The target was the ribosomal processing cysteine protease Prp from unclassified Mycoplasmatales.

Target sequence: MTCLLYKLDKKNNFQCITIKGHANYTKTKKDIVCAAISAITNGTVNFLQLHYENDCKIYYQSANISIYPLNNNFECQLCLRLMFYQLENIANFYPDYLKISNTQIFERVT

Starting nanobody, numbered sequentially along the chain: QVQLVESGGGLVQAGGSLRLSCAASERISSFYAMGWFRQAPGKEREFVAAIRWLRGYTDYADSVKGRFTISRDNNKNTISLQMNSLKPEDTAVYYCAAGKSSGNQRKEEYYDHWGQGTQVTVSS

This is the structural model for those sequences.
């Protein structure tokens, strides 16, 4: 199961998003759902790293990707909101594959 | 510890309106979703409405759809339930609830935190 953990600031901007957990690697329906999660996540992360390097920091730790907006740049926040909505649709249709949680606690990653 | 406090309940004539509010001890934006349930005497507690905080997506039980509106107010740190065209069948204790994760907002087990309830009585 993949988990998306997020935290919002007082203005409802994303303060952090962490996508964690290993994809279950099989030749089944699970492979298709995990591929969709990975495509949405990596597509967003790659776009932010290419175009918004000074507005978002991306950290890789084991099976985790953490996204830390450094400011409240509108375009960066819009990309994260689009990613969130796409992943939310997956969590709605495939709740055993993706769980989304609002959390107060994030580990710092340097 | 999260505390939820309902207000705005009372007695109203059939066809009337009431507005319930739910205040939280922490920012309501820290939840994934919030909702309203109700329990009439001798019945199981049932789903009324839910709202996902960030997306603003709302969901309603069929029995209240078109008459009830759930909304959020970030400035007041509340959610509300506007209840219009009230019927005697709407008489119940109304509970506010909140959850931090994705899941089925129509089910009681989804919610991590519950209020104490407010009585709504609709007279004929």
């Amino acid at each position: 199961m993949t988990c998306l953990l997020y935290k919002l600031d007082k203005k409802n901007n994303f303060q952090c998003i962490t996508i964690k957990g290993h994809a279950n690697y099989t030749k089944t329906k699970k492979d298709i759902v995990c591929a969709a999660i990975s495509a949405i996540t990596n597509g967003t992360v790659n776009f932010l790293q290419l175009h918004y390097e000074n507005d978002c920091k991306i950290y890789y730790q084991s099976a985790n990707i953490s996204i830390y907006p450094l400011n409240n740049n509108f375009e960066c926040q819009l990309c994260l909101r689009l990613m969130f909505y796409q992943l939310e649709n997956i969590a709605n249709f495939y709740p055993d594959y993706l769980k989304i949680s609002n959390t107060q606690i994030f580990e710092r990653v340097t | 510890q999260v505390q939820l406090v309902e207000s705005g309940g009372g007695l109203v004539q059939a066809g009337g309106s009431l507005r319930l509010s739910c205040a939280a001890s922490e920012r309501i934006s820290s939840f994934y979703a919030m909702g309203w349930f109700r329990q009439a005497p001798g019945k199981e507690r049932e789903f009324v409405a839910a709202i996902r905080w960030l997306r603003g997506y709302t969901d309603y039980a069929d029995s209240v759809k078109g008459r009830f509106t759930i909304s959020r107010d970030n400035n007041k740190n509340t959610i509300s339930l506007q209840m219009n065209s009230l019927k005697p069948e709407d008489t119940a204790v109304y509970y506010c609830a909140a959850g931090k994760s994705s899941g089925n907002q129509r089910k009681e087990e989804y919610y991590d935190h519950w209020g104490q309830g407010t009585q709504v009585t609709v007279s004929s």

All structures and outcomes described here were computed, and none was tested experimentally.

The first mutant changed leucine 54 to glycine in the nanobody's CDR2, where the leucine lay against target Leu8, Phe14, Arg81 and Phe84. It was predicted to bind far worse, and the starting design remained the parent. Gly54 only grazed the target, and binder Arg52 lost its salt bridge to target Glu88. Removing the side chain probably left a largely hydrophobic patch uncovered.

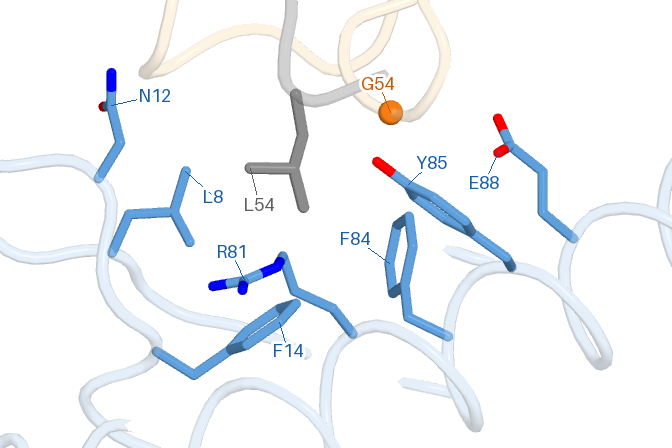
Leucine 54 to glycine near target Leu8, Phe14 and Phe84, with the old side chain gray, the new residue orange and target residues blue. The close-ups each come from a single predicted structure, whose polar contacts are dashed; the discussion ignores those that don't recur across predictions.

In CDR1, serine 29 was changed to asparagine. The serine had hydrogen-bonded through its backbone to target Asn102. The mutation was computed to be favorable and was carried forward. Asn29 kept that bond, packed against target Leu8 and formed hydrogen bonds with Asn12 and the Asp9 backbone, while binder Arg27 came to rest on target Lys10. The longer amide side chain apparently reached polar groups that serine could not.

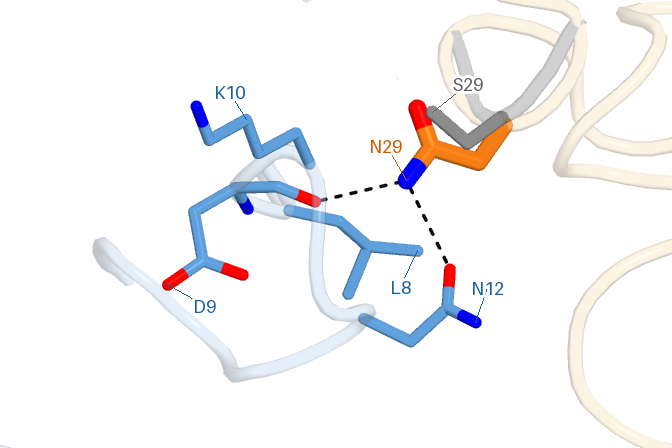
Serine 29 to asparagine beside target Leu8, Asp9, Lys10 and Asn12.

Arginine 27 to methionine replaced a CDR1 residue that touched target Lys10 and hydrogen-bonded to the backbone of Leu8 and Asp9. Predicted binding was essentially unchanged, so the parent was kept. Met27 preserved only the contact with Lys10, suggesting that the arginine's hydrogen bonds added little.

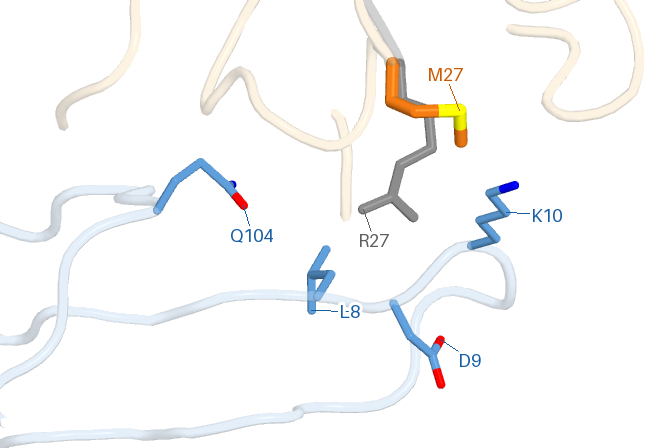
Arginine 27 to methionine near target Leu8, Asp9 and Lys10.

One mutant combined serine 30 to asparagine, tyrosine 32 to proline and serine 101 to threonine. In CDR1, Ser30 had contacted target Asn102 and Gln104, while Tyr32 packed on Tyr6, Glu88 and Ile100 and hydrogen-bonded to Glu88. Binder Ser101, in CDR3, had hydrogen-bonded to the target's own Ser101. The combination was predicted to destabilize the complex severely and was discarded. No reliable binding mode emerged. Loss of the tyrosine ring was a plausible cause, though it was not tested alone.

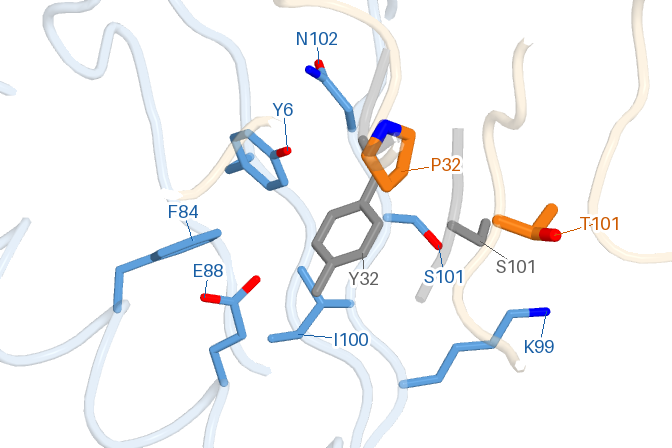
Tyrosine 32 to proline and serine 101 to threonine, overlaid on the parent's pose near target Tyr6, Glu88, Ile100 and Ser101.

Serine 101 to glutamate altered the binder residue that touched and hydrogen-bonded to target Ser101. The change was computed to be about neutral and was not adopted. Glu101 lost the hydrogen bond but formed a salt bridge with target Lys99, and one interaction may have offset the other.

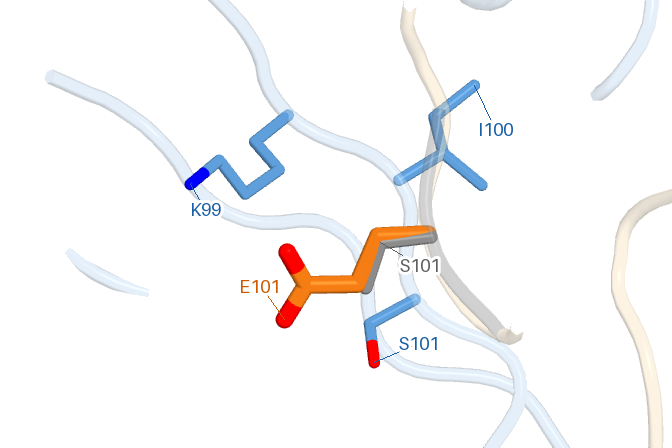
Serine 101 to glutamate beside target Lys99, Ile100 and Ser101.

Serine 30 to arginine, phenylalanine 31 to threonine and arginine 52 to histidine were introduced together. Binder Ser30 and Phe31 had made backbone hydrogen bonds to target Asn102, with Ser30 also touching Gln104, and Arg52 had formed a salt bridge with Glu88. Predicted binding was far worse, and the parent stood. The mutant could not be placed on the target with confidence. A shorter, mostly neutral histidine would be unlikely to preserve the salt bridge, but the individual effects could not be separated.

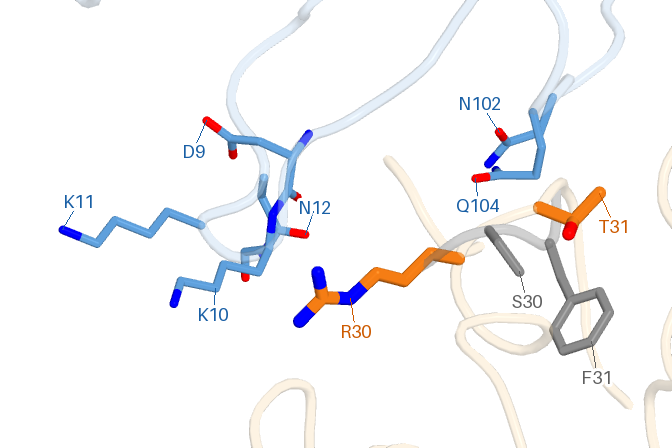
Serine 30 to arginine and phenylalanine 31 to threonine, superimposed on the parent's pose near target Asn12, Asn102 and Gln104.

Another mutant carried serine 30 to tyrosine, tyrosine 32 to leucine and arginine 55 to asparagine. Binder Ser30 had met target Asn102 and Gln104, and Tyr32 had met Tyr6, Glu88 and Ile100. Arg55, in CDR2, had lain on Tyr85, with a salt bridge to Glu88 and a hydrogen bond to Asn89. The set was computed to be highly unfavorable and was dropped. Its orientation on the target was uncertain, possibly because both Tyr32 and Arg55 had been partners of Glu88.

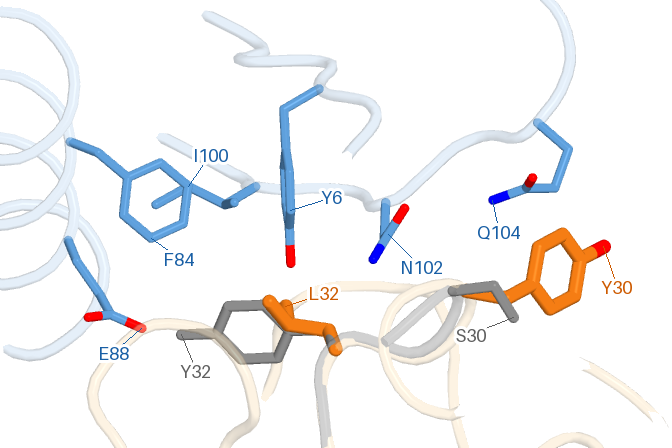
Tyrosine 32 to leucine and serine 30 to tyrosine, placed on the parent's pose near target Tyr6, Glu88, Asn102 and Gln104.

Tyrosine 32 to asparagine was combined with leucine 54 to phenylalanine and serine 102 to glycine. Binder Tyr32 had covered target Tyr6, Glu88 and Ile100, and Leu54 had covered Leu8, Phe14 and Phe84. Ser102, in CDR3, had packed on Ile100 and bonded to its backbone through both main chain and side chain. A large destabilization was predicted, leaving the parent in place. No dependable pose was found, perhaps because separate parts of the interface were disturbed at once.

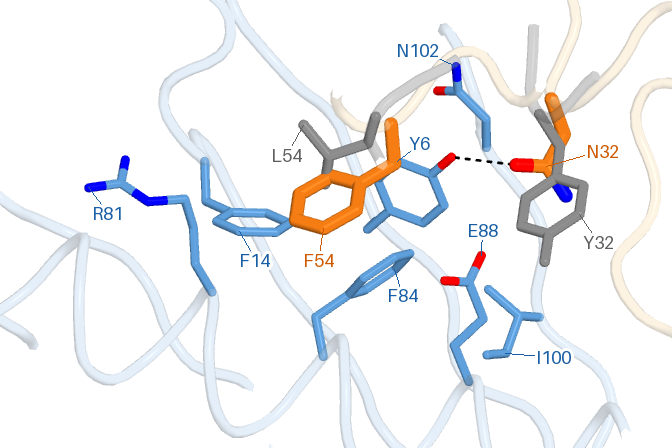
Leucine 54 to phenylalanine and tyrosine 32 to asparagine near target Tyr6, Phe14, Phe84, Glu88 and Ile100.

Serine 102 to glycine was then examined alone, removing the hydroxyl that bonded to the backbone of target Ile100. This mutant was predicted to bind much worse and was rejected. Gly102 kept the main-chain bond but lost the side-chain bond and the packing on Ile100, and binder Asn29 slipped off target Leu8. The side chain probably helped hold CDR3 against the target strand, and its loss alone could have accounted for the preceding result.

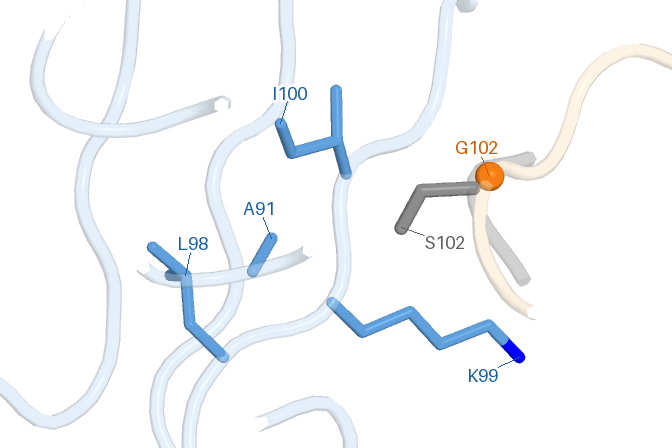
Serine 102 to glycine beside target Ala91, Leu98, Lys99 and Ile100.

At the neighboring position, serine 101 to glycine removed the side chain facing target Ser101. The mutation was computed to be unfavorable and was not kept. Gly101 made only marginal contact with target Ile100 and Ser101. Unlike glutamate, it offered nothing in place of the hydrogen bond, and it may also have loosened the loop.

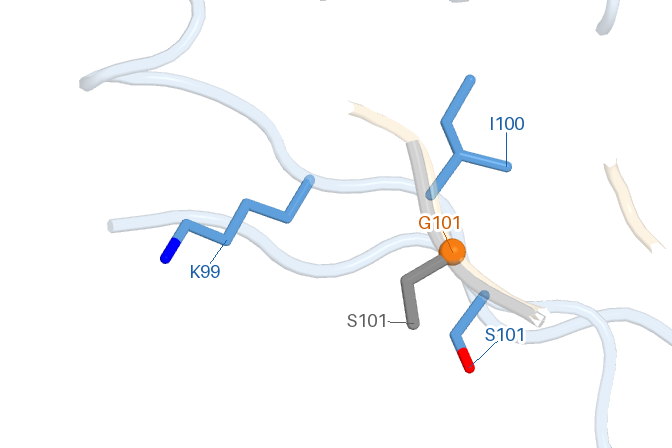
Serine 101 to glycine next to target Lys99, Ile100 and Ser101.

Serine 30 to threonine, leucine 54 to proline and arginine 55 to threonine were made together. Binder Ser30 had contacted target Asn102 and Gln104, Leu54 had rested on Leu8, Phe14 and Phe84, and Arg55 had engaged Tyr85, Glu88 and Asn89. The mutant was predicted to stabilize the complex and became the parent. Pro54 added target Tyr6 to the leucine's partners, Thr55 packed on Phe84 and Tyr85, and binder Trp53 gained a backbone hydrogen bond to Tyr6. Thr30 retained only the Gln104 contact. A closer fit of CDR2 to the aromatic surface may have outweighed the lost polar contacts, including the Arg55 salt bridge, although no single mutation could be credited.

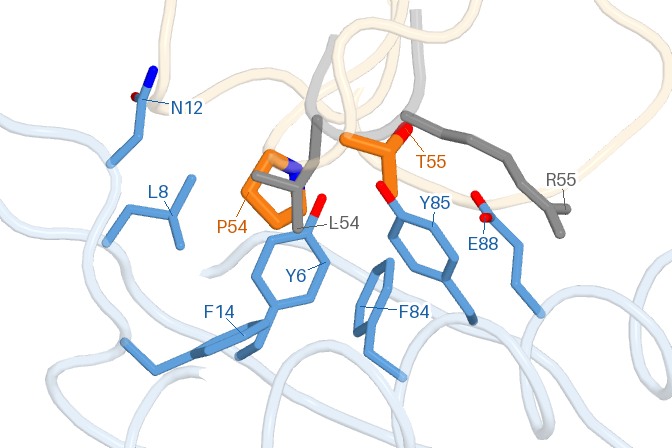
Leucine 54 to proline and arginine 55 to threonine against target Tyr6, Leu8, Phe14, Phe84 and Tyr85.

The new parent received phenylalanine 31 to isoleucine, tyrosine 32 to leucine and arginine 52 to histidine. The backbone of binder Phe31 had bonded to target Asn102, Tyr32 had touched Tyr6, Glu88 and Ile100, and Arg52 had paired with Glu88. The changes were computed to be strongly unfavorable and were not retained. No credible arrangement of the complex was obtained. Replacing both the hydroxyl and the positive charge that met Glu88 may have contributed.

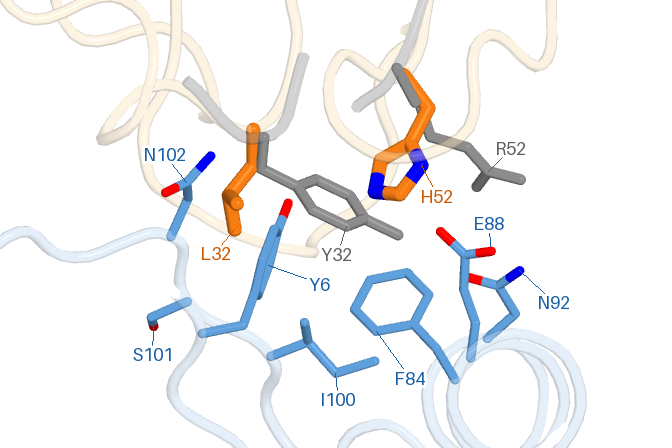
Tyrosine 32 to leucine and arginine 52 to histidine, overlaid on the parent's pose near target Tyr6, Glu88 and Ile100.

Threonine 30 to leucine enlarged the binder residue resting on target Gln104. Predicted binding fell sharply, and threonine was kept. Leu30 still touched Gln104 and recovered the backbone bond to Asn102, while binder Ser101 stopped packing on target Ser101. These small shifts did not explain the size of the loss, though a larger nonpolar side chain may have been ill suited to these polar neighbors.

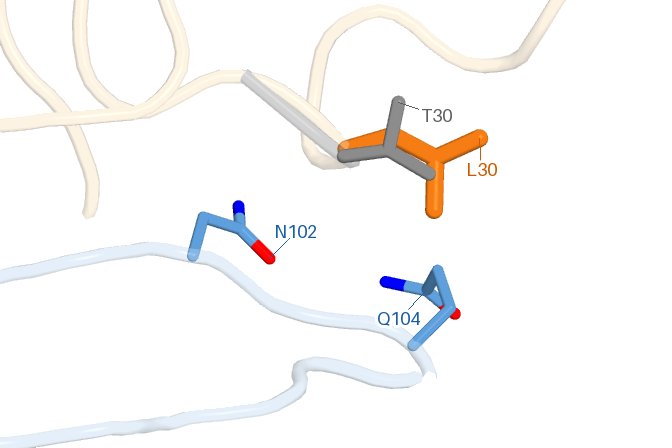
Threonine 30 to leucine beside target Asn102 and Gln104.

Serine 101 to glutamate was repeated in the current parent, where the serine still touched and hydrogen-bonded to target Ser101. This time it was predicted to destabilize the complex greatly, and it was again set aside. Glu101 formed the same salt bridge with target Lys99 but lost the packing on Ser101 as well as the hydrogen bond. The contacts did not fully explain the difference, which suggested that tolerance of glutamate depended on the rest of the binder.

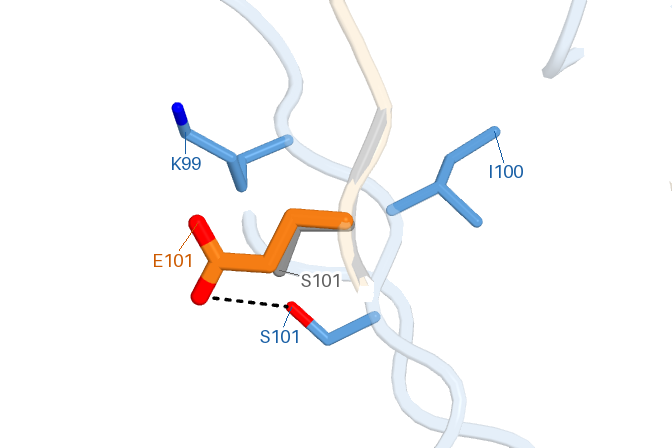
Serine 101 to glutamate in the later parent, near target Lys99, Ile100 and Ser101.

Asparagine 29 to lysine was tested with phenylalanine 31 to asparagine and tryptophan 53 to tyrosine. Binder Asn29 had contacted target Leu8, Asp9, Asn12 and Asn102, and the Phe31 backbone had bonded to Asn102. Trp53 had packed on Leu8, with a backbone bond to Tyr6. The mutant was predicted to bind far worse than the parent, which was retained. Its position on the target was unresolved. Disruption around Leu8 was a possible cause, but could not be assigned to one mutation.

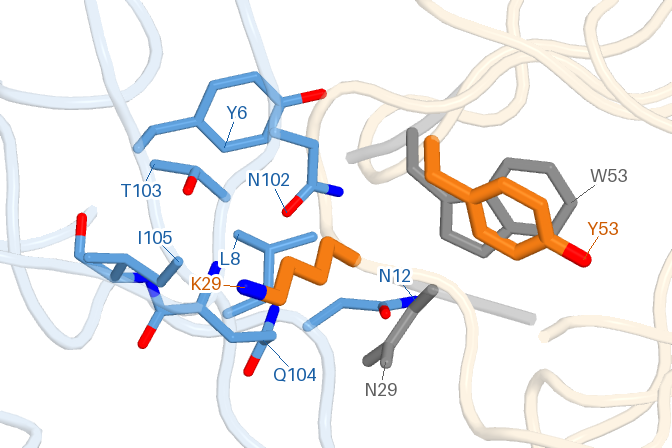
Asparagine 29 to lysine and tryptophan 53 to tyrosine, superimposed on the parent's pose near target Tyr6, Leu8, Asn12 and Asn102.

Tryptophan 53 to arginine exchanged the CDR2 residue that contacted target Leu8 and Tyr6 for a flexible, charged one. The computed effect was very unfavorable, and the tryptophan stayed. Arg53 merely brushed target Asn12, and binder Asn29 lost its contacts with Leu8 and Asn12. The indole ring probably both covered Leu8 and supported the neighboring CDR1.

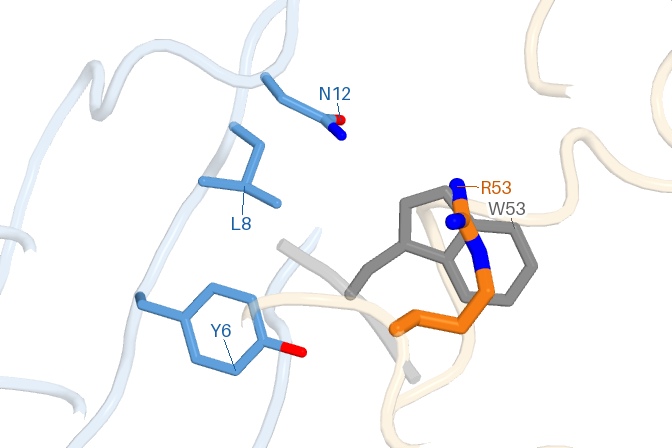
Tryptophan 53 to arginine near target Tyr6, Leu8 and Asn12.

Serine 102 to lysine lengthened the binder side chain that packed on target Ile100 and bonded to its backbone. No appreciable change in stability was predicted, and the parent was kept. Lys102 maintained the main-chain bond, lay along target Ala91, Asn92 and Ile100, and hydrogen-bonded to Asn92. These contacts appeared to compensate for the missing hydroxyl.

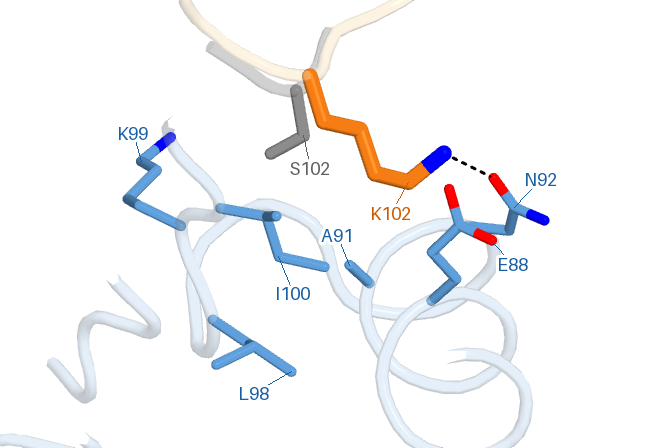
Serine 102 to lysine beside target Ala91, Asn92 and Ile100.

Arginine 52 to phenylalanine replaced the binder's salt-bridge partner for target Glu88. It was predicted to bind worse and was not carried forward. Phe52 scarcely reached Glu88, and a nonpolar ring presumably could not substitute for the positive charge.

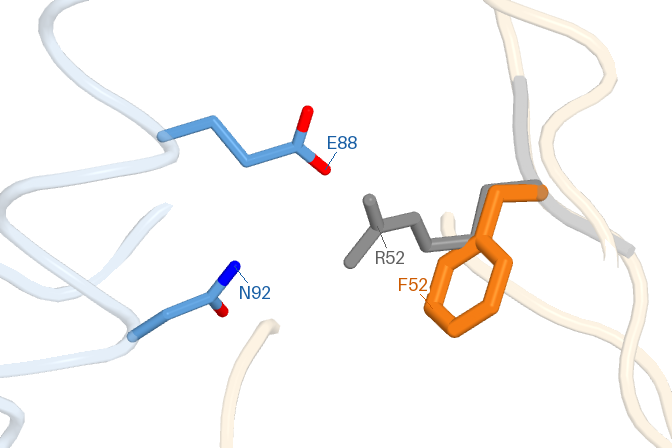
Arginine 52 to phenylalanine near target Glu88 and Asn92.

Serine 102 to valine put a branched, nonpolar side chain where the binder's hydroxyl had bonded to the target Ile100 backbone. The mutation was computed to be unfavorable, so serine remained. Val102 kept the main-chain bond and packed on target Glu88 and Ile100. However, binder Tyr32 shifted from target Tyr6 and Ile100 toward Phe84, and binder Trp53 lost its bond to Tyr6. Valine may have crowded the tyrosine while supplying no side-chain hydrogen bond, which both serine and lysine had provided.

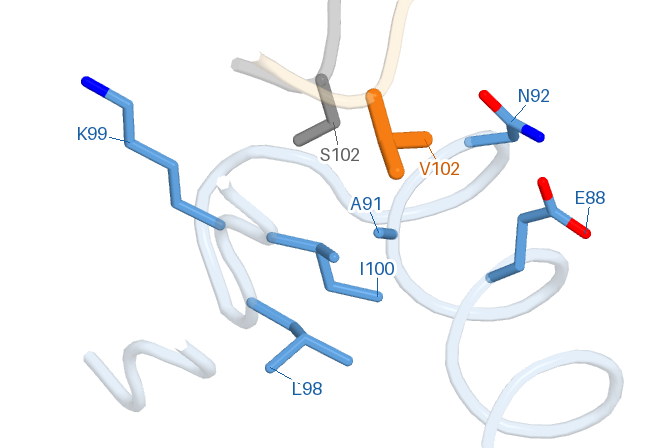
Serine 102 to valine beside target Glu88, Ala91 and Ile100.

The best design carried serine 29 to asparagine, serine 30 to threonine, leucine 54 to proline and arginine 55 to threonine. It was predicted to bind far better than the starting nanobody, with a confidently modelled interface.

Final sequence: QVQLVESGGGLVQAGGSLRLSCAASERINTFYAMGWFRQAPGKEREFVAAIRWPTGYTDYADSVKGRFTISRDNNKNTISLQMNSLKPEDTAVYYCAAGKSSGNQRKEEYYDHWGQGTQVTVSS

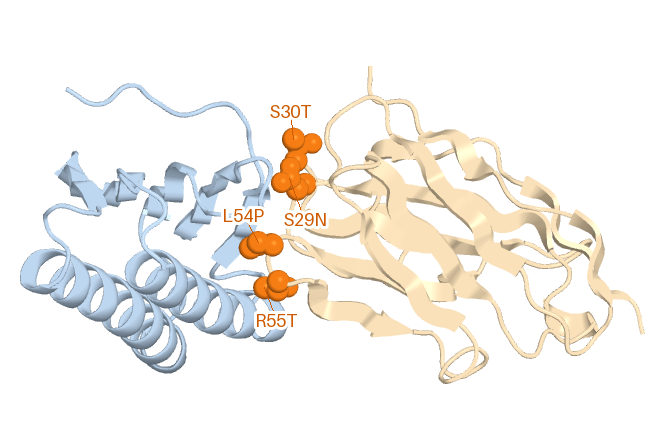
The final complex, with the target pale blue, the binder pale orange and side chains that differ from the start shown as orange spheres.

Overall, the predictions favored covering the target's hydrophobic surface at Tyr6, Leu8, Phe14, Phe84 and Tyr85 with tryptophan at binder position 53 and compact residues at 54 and 55, where proline and threonine were tested only jointly and alongside Thr30. They favored an amide at binder position 29 to reach target Asp9 and Asn12, and arginine at 52 to pair with Glu88. Binder Tyr32, which bridged target Tyr6, Glu88 and Ile100, also appeared worth preserving, although it was never mutated alone.

Along the target strand from Ile100 to Asn102, the predictions favored backbone hydrogen bonds from CDR1 and CDR3, supported by serine at binder position 101 and a hydrogen-bonding side chain, serine or lysine, at 102. Position 27 tolerated methionine. The changes to avoid, by these predictions, were glycine at binder positions 54, 101 and 102, leucine at 30, phenylalanine at 52, arginine at 53 and valine at 102. Glutamate at 101 was at best neutral, despite its salt bridge to target Lys99.